Our target was an antibiotic biosynthesis monooxygenase from Gammaproteobacteria. Its site combined a beta strand with nearby helices and was rich in positively charged arginine and lysine.

Here was the target's sequence: MPQGRFIQPLMAGITTQGAKVFIAVYEFQIKDNMELLFREAWLEVTKSIYQNCGSFGSRLHTSETPNILIGYAQWPSREQWEKDHELTDALYAKARNGMRRCLVQTKTVYKLEVCDDYLQTVLA

We began with this 87-residue minibinder: ENEFEVEVEVEDENGEEVEPKVKIEVEVDDEDDDIVFVHQKISIDGDDYQEFEFTIELKEGESKTQYLYFTDNGKSYYATITIRRLR

A model of the two together, with the target as the first chain:
């Protein structure tokens, strides 16, 4: 009875259909003199999200505007990004609240689907 | 035991009041009872919500008003959000 799967070696080079990488872009308005504290907390938050929520990782950027940082997050799909992940870990909660205390405001600026991708790994 | 009232008024680019779809969550900081985290989602005519988070100082009996600009389906809107702390 074991039926061959559609992932047999002869088809191993064929990518799976339908997956689109989703990108969320955030704008963080940081309180004066709190950037370093924000970046420390943000890093702990994004690590927890990567480890527990199925994220493909994220990046934080300075901008041309003082106290504005831009976050860029990659996800396997919009649906995965939209899920209520309900993280309850105490270290996550502490880092999240530490991050939020540094903020005046945050905004989800863009919700994107990758249509073409030629990004290259700089160090690999 | 924390209790808040939230009032939202949205105007379109012509200054006319419109009714939004709004979801707002309010949380008090566990290290400073006077610090309040506000997470809100706003849409006028669709399911693609604009999301905002604010961190404000808000003591019992105080009200604070936040002003937001956003777009929905290519049109511009201005939101006035008043948060009043009852407890």
């Amino acid at each position: 009875m074991p039926q061959g799967r559609f992932i047999q070696p002869l088809m191993a080079g064929i990518t799976t259909q339908g997956a689109k990488v989703f990108i969320a872009v955030y704008e963080f308005q940081i309180k004066d003199n709190m950037e370093l504290l924000f970046r420390e907390a943000w890093l702990e938050v994004t690590k927890s999200i990567y480890q527990n929520c199925g994220s493909f990782g994220s990046r934080l950027h300075t901008s041309e505007t003082p106290n504005i940082l831009i976050g860029y997050a990659q996800w396997p799909s919009r649906e995965q990004w939209e899920k209520d992940h309900e993280l309850t870990d105490a270290l996550y909660a502490k880092a999240r609240n530490g991050m939020r205390r540094c903020l005046v405001q945050t905004k989800t600026v863009y919700k994107l689907e990758v249509c073409d991708d030629y990004l290259q790994t700089v160090l690999a | 035991e924390n209790e808040f009232e939230v009032e939202v008024e949205v105007e379109d680019e012509n200054g006319e009041e419109v009714e939004p779809k709004v979801k707002i969550e309010v949380e008090v900081d566990d290290e400073d009872d006077d610090i309040v985290f506000v997470h809100q989602k706003i849409s006028i005519d669709g399911d693609d919500y604009q999301e905002f988070e604010f961190t404000i100082e808000l003591k019992e009996g105080e009200s604070k008003t936040q002003y937001l600009y956003f777009t929905d389906n290519g049109k511009s809107y201005y939101a006035t959000i008043t948060i009043r702390r009852l407890r």

The binder's fourth strand paired with the target backbone at Val104, Thr106 and Thr108, while acidic side chains formed salt bridges around it. Every structure and every shift in binding was computed, not measured. Each design was compared with the best so far, which I'll call the baseline.

## Design 1: Glu31

With glutamate 31 to leucine, predicted binding weakened sharply. This binder loop residue had rested against target Arg101 and formed a salt bridge, which uncharged leucine could not replace. The variant had no reliable placement on the target.

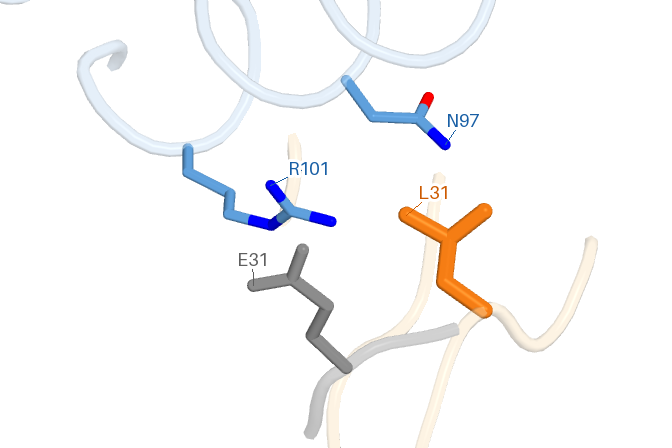
Glutamate 31 to leucine, overlaid on the earlier pose, with the old side chain gray, the new one orange, and target Asn97 and Arg101 blue. In every panel, a dashed line is a polar contact in that particular model; only those that persist from model to model count as bonds in the text.

## Design 2: Ile83

The isoleucine 83 to valine variant was predicted to be a far weaker binder. This sixth-strand position had no lasting target contact, yet the pose became uncertain. Perhaps the smaller side chain loosened the binder's own packing.

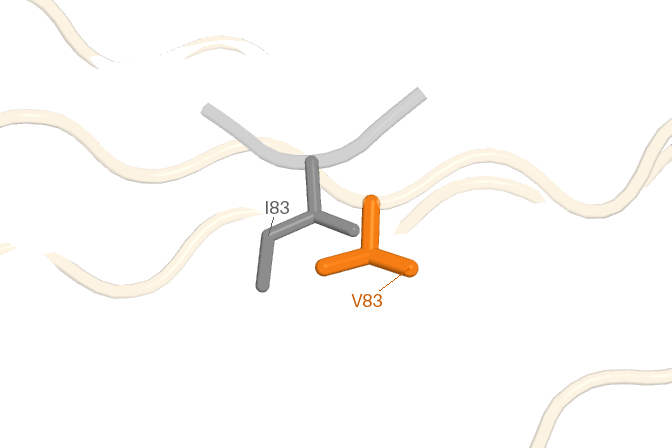
Isoleucine 83 to valine, with no target residue nearby.

## Design 3: Arg84

Once we changed arginine 84 to lysine, the modelled grip was much looser. The swap kept the charge, and the arginine had not steadily touched the target, so contacts did not explain why no dependable pose emerged.

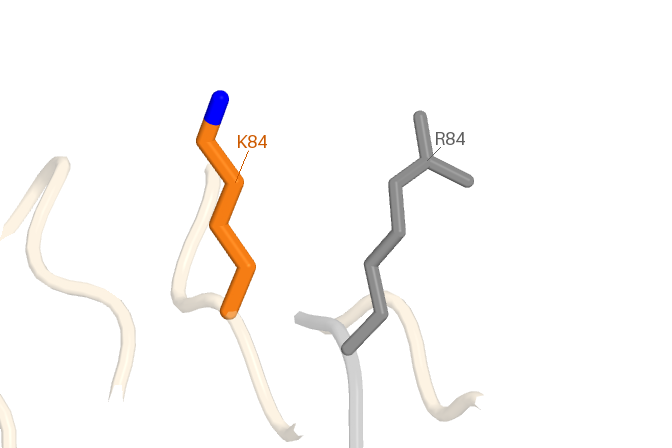
Arginine 84 to lysine, with no target residue in range.

## Design 4: Ile24

With isoleucine 24 to valine, computed binding fell steeply. This second-strand residue had no regular target partner, but the docking became doubtful, possibly through an effect on the fold.

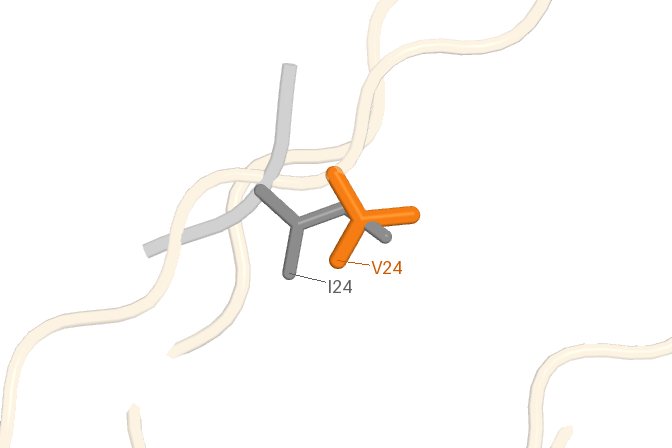
Isoleucine 24 to valine, with no target residue close by.

## Design 5: Asp30

The aspartate 30 to threonine variant came out far weaker in the prediction. Threonine removed the charge behind a salt bridge to target Arg101, which may be why the binder found no convincing position.

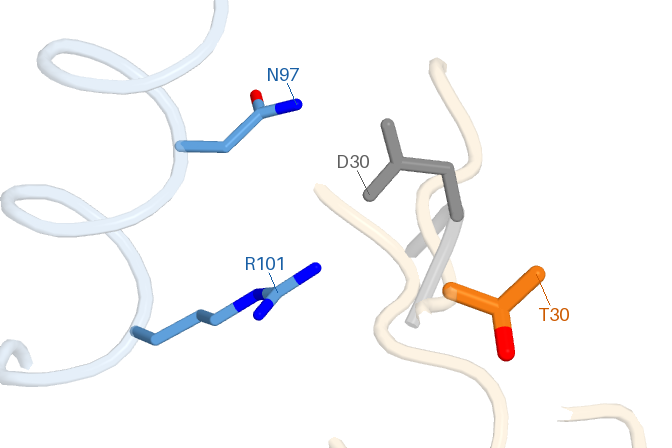
Aspartate 30 to threonine, beside target Asn97 and Arg101.

## Design 6: Glu51

After glutamate 51 to glutamine, the binder was expected to hold on far more loosely. Glutamine could in principle have kept the backbone hydrogen bond to target Thr108, but the pose was unreliable. Losing negative charge near a positive site may have mattered.

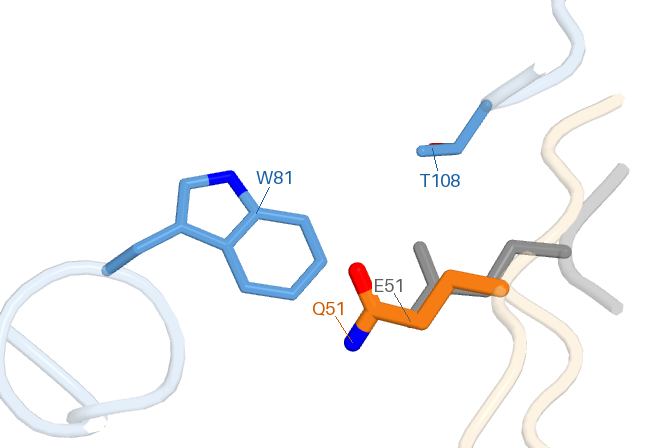
Glutamate 51 to glutamine, near target Trp81 and Thr108.

## Design 7: Asp47

With aspartate 47 to asparagine, predicted binding improved greatly. Neither side chain at this loop position held a target contact, and binder Phe37 stopped leaning on target Arg101, so the contacts left the gain unexplained. Evidently, not every negative charge helped. This became the baseline.

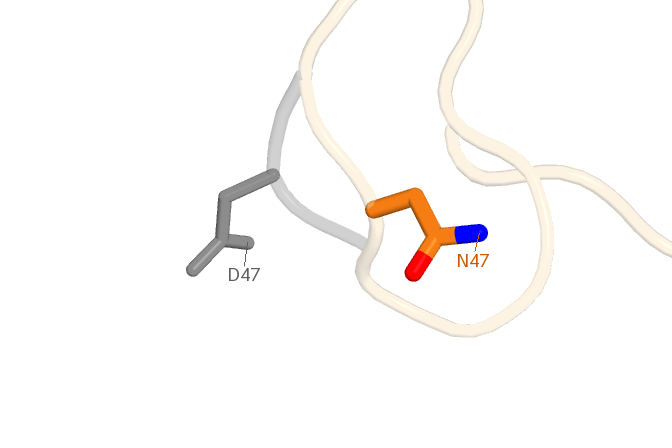
Aspartate 47 to asparagine, with no target residue nearby.

## Design 8: Phe52

Built from that baseline, the phenylalanine 52 to methionine variant was a much weaker predicted binder. The flat ring had lain against target Lys107, and a flexible methionine may have supported that long side chain less well. No trustworthy pose was available to check this.

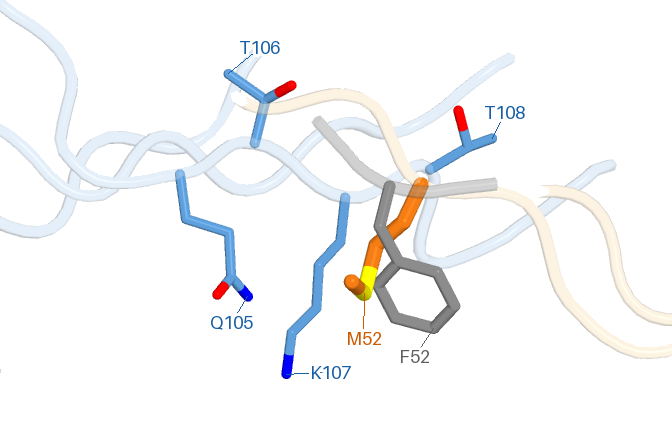
Phenylalanine 52 to methionine, facing target Gln105 through Thr108.

## Design 9: Phe52 and Phe54

Once phenylalanine 52 to methionine was paired with phenylalanine 54 to isoleucine, the computed grip was far looser than the baseline's. Both positions kept their target partners, Lys107 and Gln105 respectively, and the methionine also reached Gln105. But the binder shifted, and its Asp29 left target Arg101 for Arg100, which lost its bridge to binder Glu27.

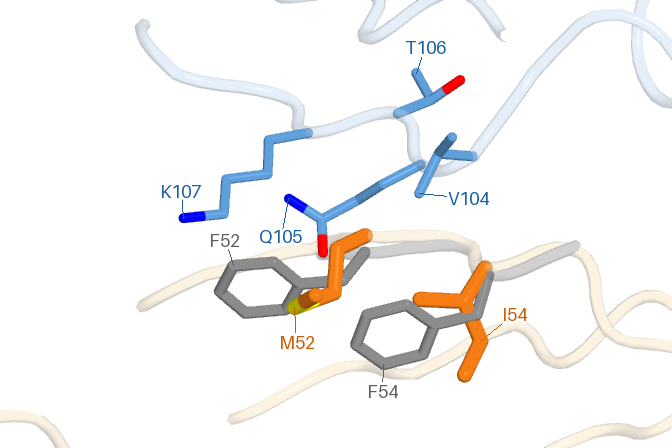
Phenylalanine 52 to methionine and phenylalanine 54 to isoleucine, along target Val104 through Lys107.

## Design 10: Glu51 and Phe54

With glutamate 51 to aspartate and phenylalanine 54 to isoleucine, modelled binding dropped heavily. The backbone bond to target Thr108 and the packing against target Gln105 survived, but the salt bridges rearranged as in the previous design. Neither swap could be blamed alone.

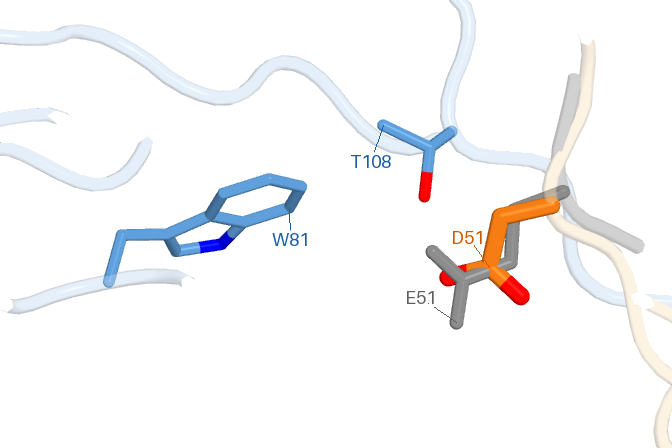
Glutamate 51 to aspartate, near target Trp81 and Thr108.

## Design 11: Tyr49

The tyrosine 49 to tryptophan variant was predicted to bind far less well. Its backbone hydrogen bond to target Lys111 remained, and binder Phe37 regained target Arg101. The contacts offered no explanation, though the larger ring may have fitted this loop poorly.

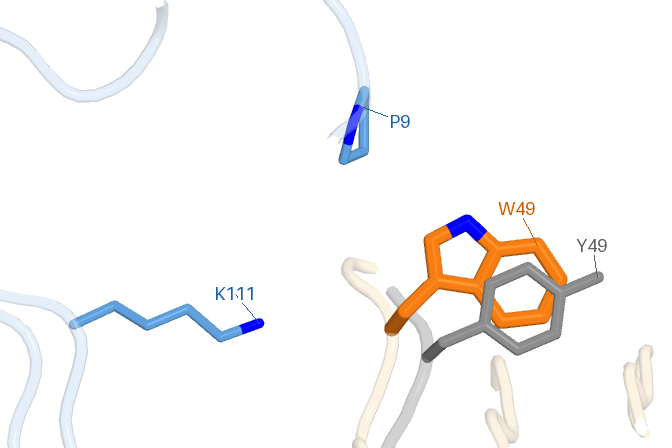
Tyrosine 49 to tryptophan, beside target Pro9 and Lys111.

## Design 12: Ser43 and Gln66

After serine 43 to glutamine and glutamine 66 to histidine, the predicted grip tightened. Neither position had steadily engaged the target before, but His66 now hydrogen-bonded to target Gln105. Binder Tyr49 and Glu51 also gained hydrogen bonds, to target Glu82 and Thr108 respectively. These bonds plausibly helped, though neither swap was tested alone. Both joined the baseline.

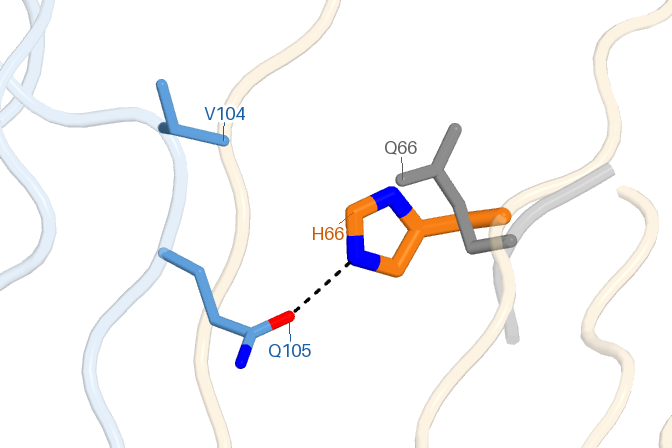
Glutamine 66 to histidine, next to target Val104 and Gln105.

## Design 13: Phe54

With phenylalanine 54 to isoleucine alone, computed binding improved. The ring had pressed against target Gln105, whereas isoleucine only grazed it and Val104. Isoleucine's preference for strands may have helped. Its earlier losses had come with companion swaps and a different baseline, so context seemed to matter. The swap was carried forward.

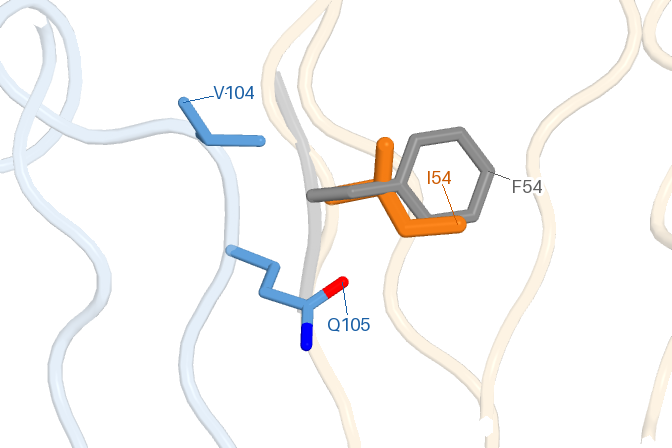
Phenylalanine 54 to isoleucine, opposite target Val104 and Gln105.

## Design 14: Glu19 and Tyr67

The variant with glutamate 19 to proline and tyrosine 67 to lysine was much the weaker binder in the model. Position 19 stayed out of contact, and position 67 lost its light touch on target Gln105. The binder moved, and its Glu27 lost both bridges to target Arg96 and Arg100, a likely cost that either swap could have triggered.

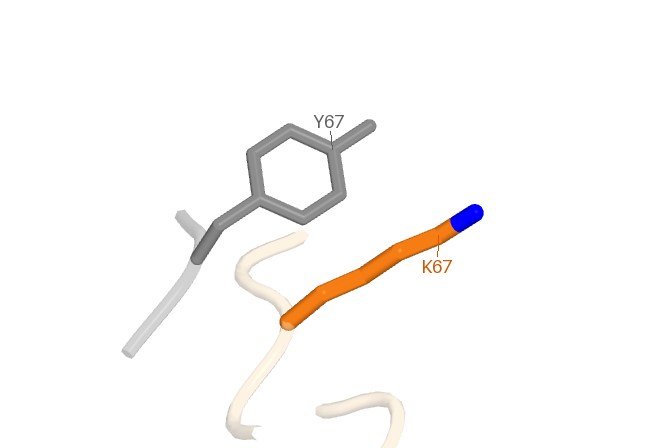
Tyrosine 67 to lysine, with no target residue in range.

## Design 15: Phe52

Once phenylalanine 52 to methionine was made on the updated baseline, the expected grip was far looser. Methionine touched target Gln105 as well as the ring's partner, Lys107, suggesting that shape or rigidity mattered more than extra reach.

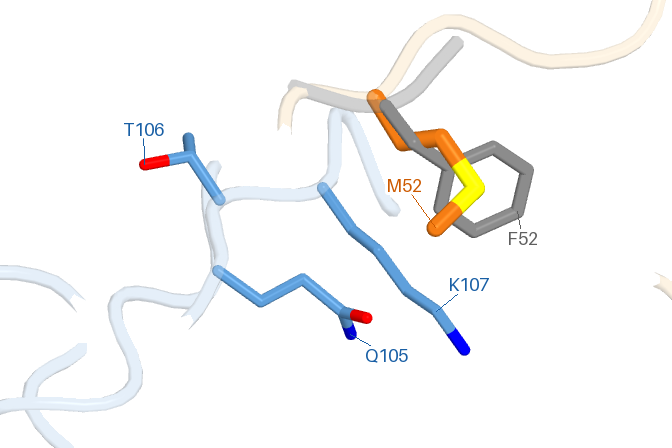
Phenylalanine 52 to methionine, facing target Gln105, Thr106 and Lys107.

## Design 16: Tyr49 and Phe52

With tyrosine 49 to tryptophan and phenylalanine 52 to methionine, predicted binding weakened greatly. Tryptophan, lacking tyrosine's hydroxyl, kept the backbone bond to target Lys111 but lost the hydrogen bond and packing with target Glu82. Methionine again met target Gln105 and Lys107, and binder Asp30 lost a hydrogen bond to target Asn97. Each swap had already fared badly alone.

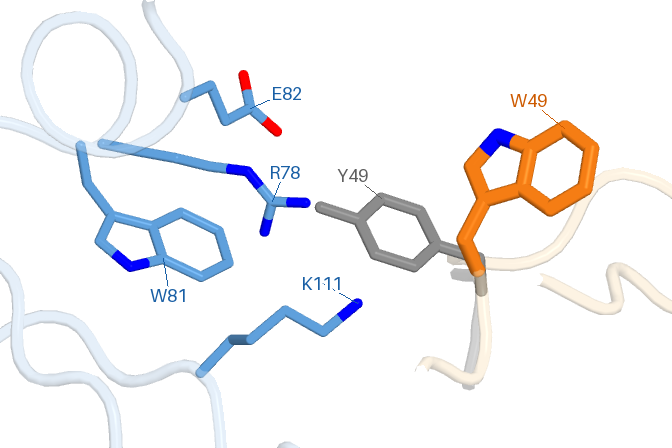
Tyrosine 49 to tryptophan, among target Arg78, Trp81, Glu82 and Lys111.

## Design 17: His39

The histidine 39 to phenylalanine variant was computed to be weaker than the baseline. Neither ring on the binder's third strand consistently met the target, so the cause remained unclear.

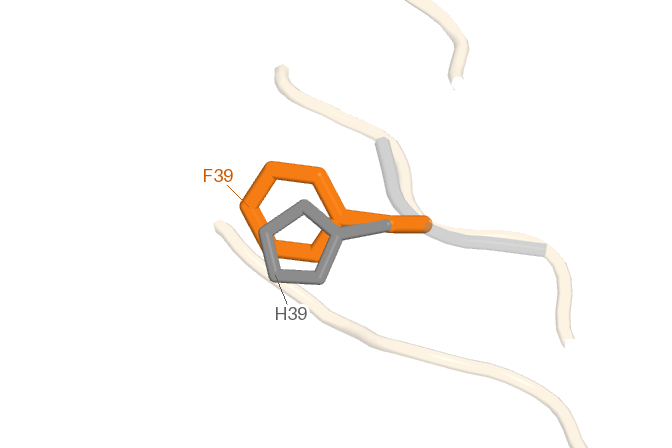
Histidine 39 to phenylalanine, with no target residue close by.

## Design 18: Asp30

After aspartate 30 to proline, the binder was predicted to grip about as tightly as before. A hydrogen bond to target Asn97 became a glancing contact, and binder Glu27 lost its bridge to target Arg96. Proline may have compensated by stiffening the loop. The baseline stayed unchanged.

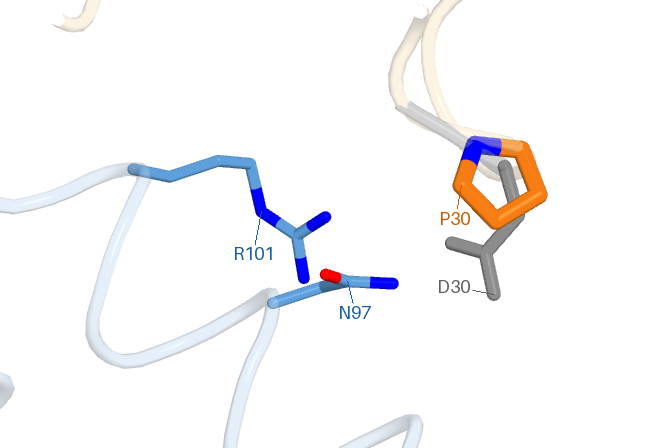
Aspartate 30 to proline, beside target Asn97 and Arg101.

## What the predictions favored

The best overall was design 13, with far stronger predicted binding than the start and a confidently modelled interface. It carried serine 43 to glutamine, aspartate 47 to asparagine, phenylalanine 54 to isoleucine and glutamine 66 to histidine.

Here was its sequence: ENEFEVEVEVEDENGEEVEPKVKIEVEVDDEDDDIVFVHQKIQIDGNDYQEFEITIELKEGESKTHYLYFTDNGKSYYATITIRRLR

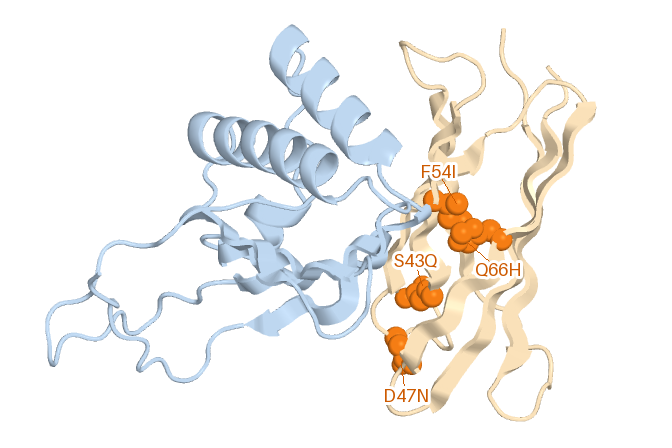
The final complex, with the target pale blue, the binder pale orange and the changed side chains as orange spheres.

So what did this target want? The predictions favored a paired strand, with binder Glu51, Glu53 and Thr55 bonding to the backbone of target Thr108, Thr106 and Val104. Around it, they favored binder acids facing the target's positive charges: Glu27 against Arg96 and Arg100, Asp29 and Glu31 against Arg101, and Asp48 against Arg78 and Lys111.

They also favored particular rings, with binder Phe52 on target Lys107 and binder Tyr49 at target Glu82. Binder His66, introduced alongside Gln43, supplied a hydrogen bond to target Gln105. Neutral asparagine suited binder position 47, and isoleucine suited 54 in the final setting.

The predictions argued against methionine at binder position 52, tryptophan at 49, leucine at 31, glutamine at 51 and threonine at 30, although proline at 30 was later tolerated. They also called for care outside the interface, where even conservative swaps at 24, 83 and 84 were costly.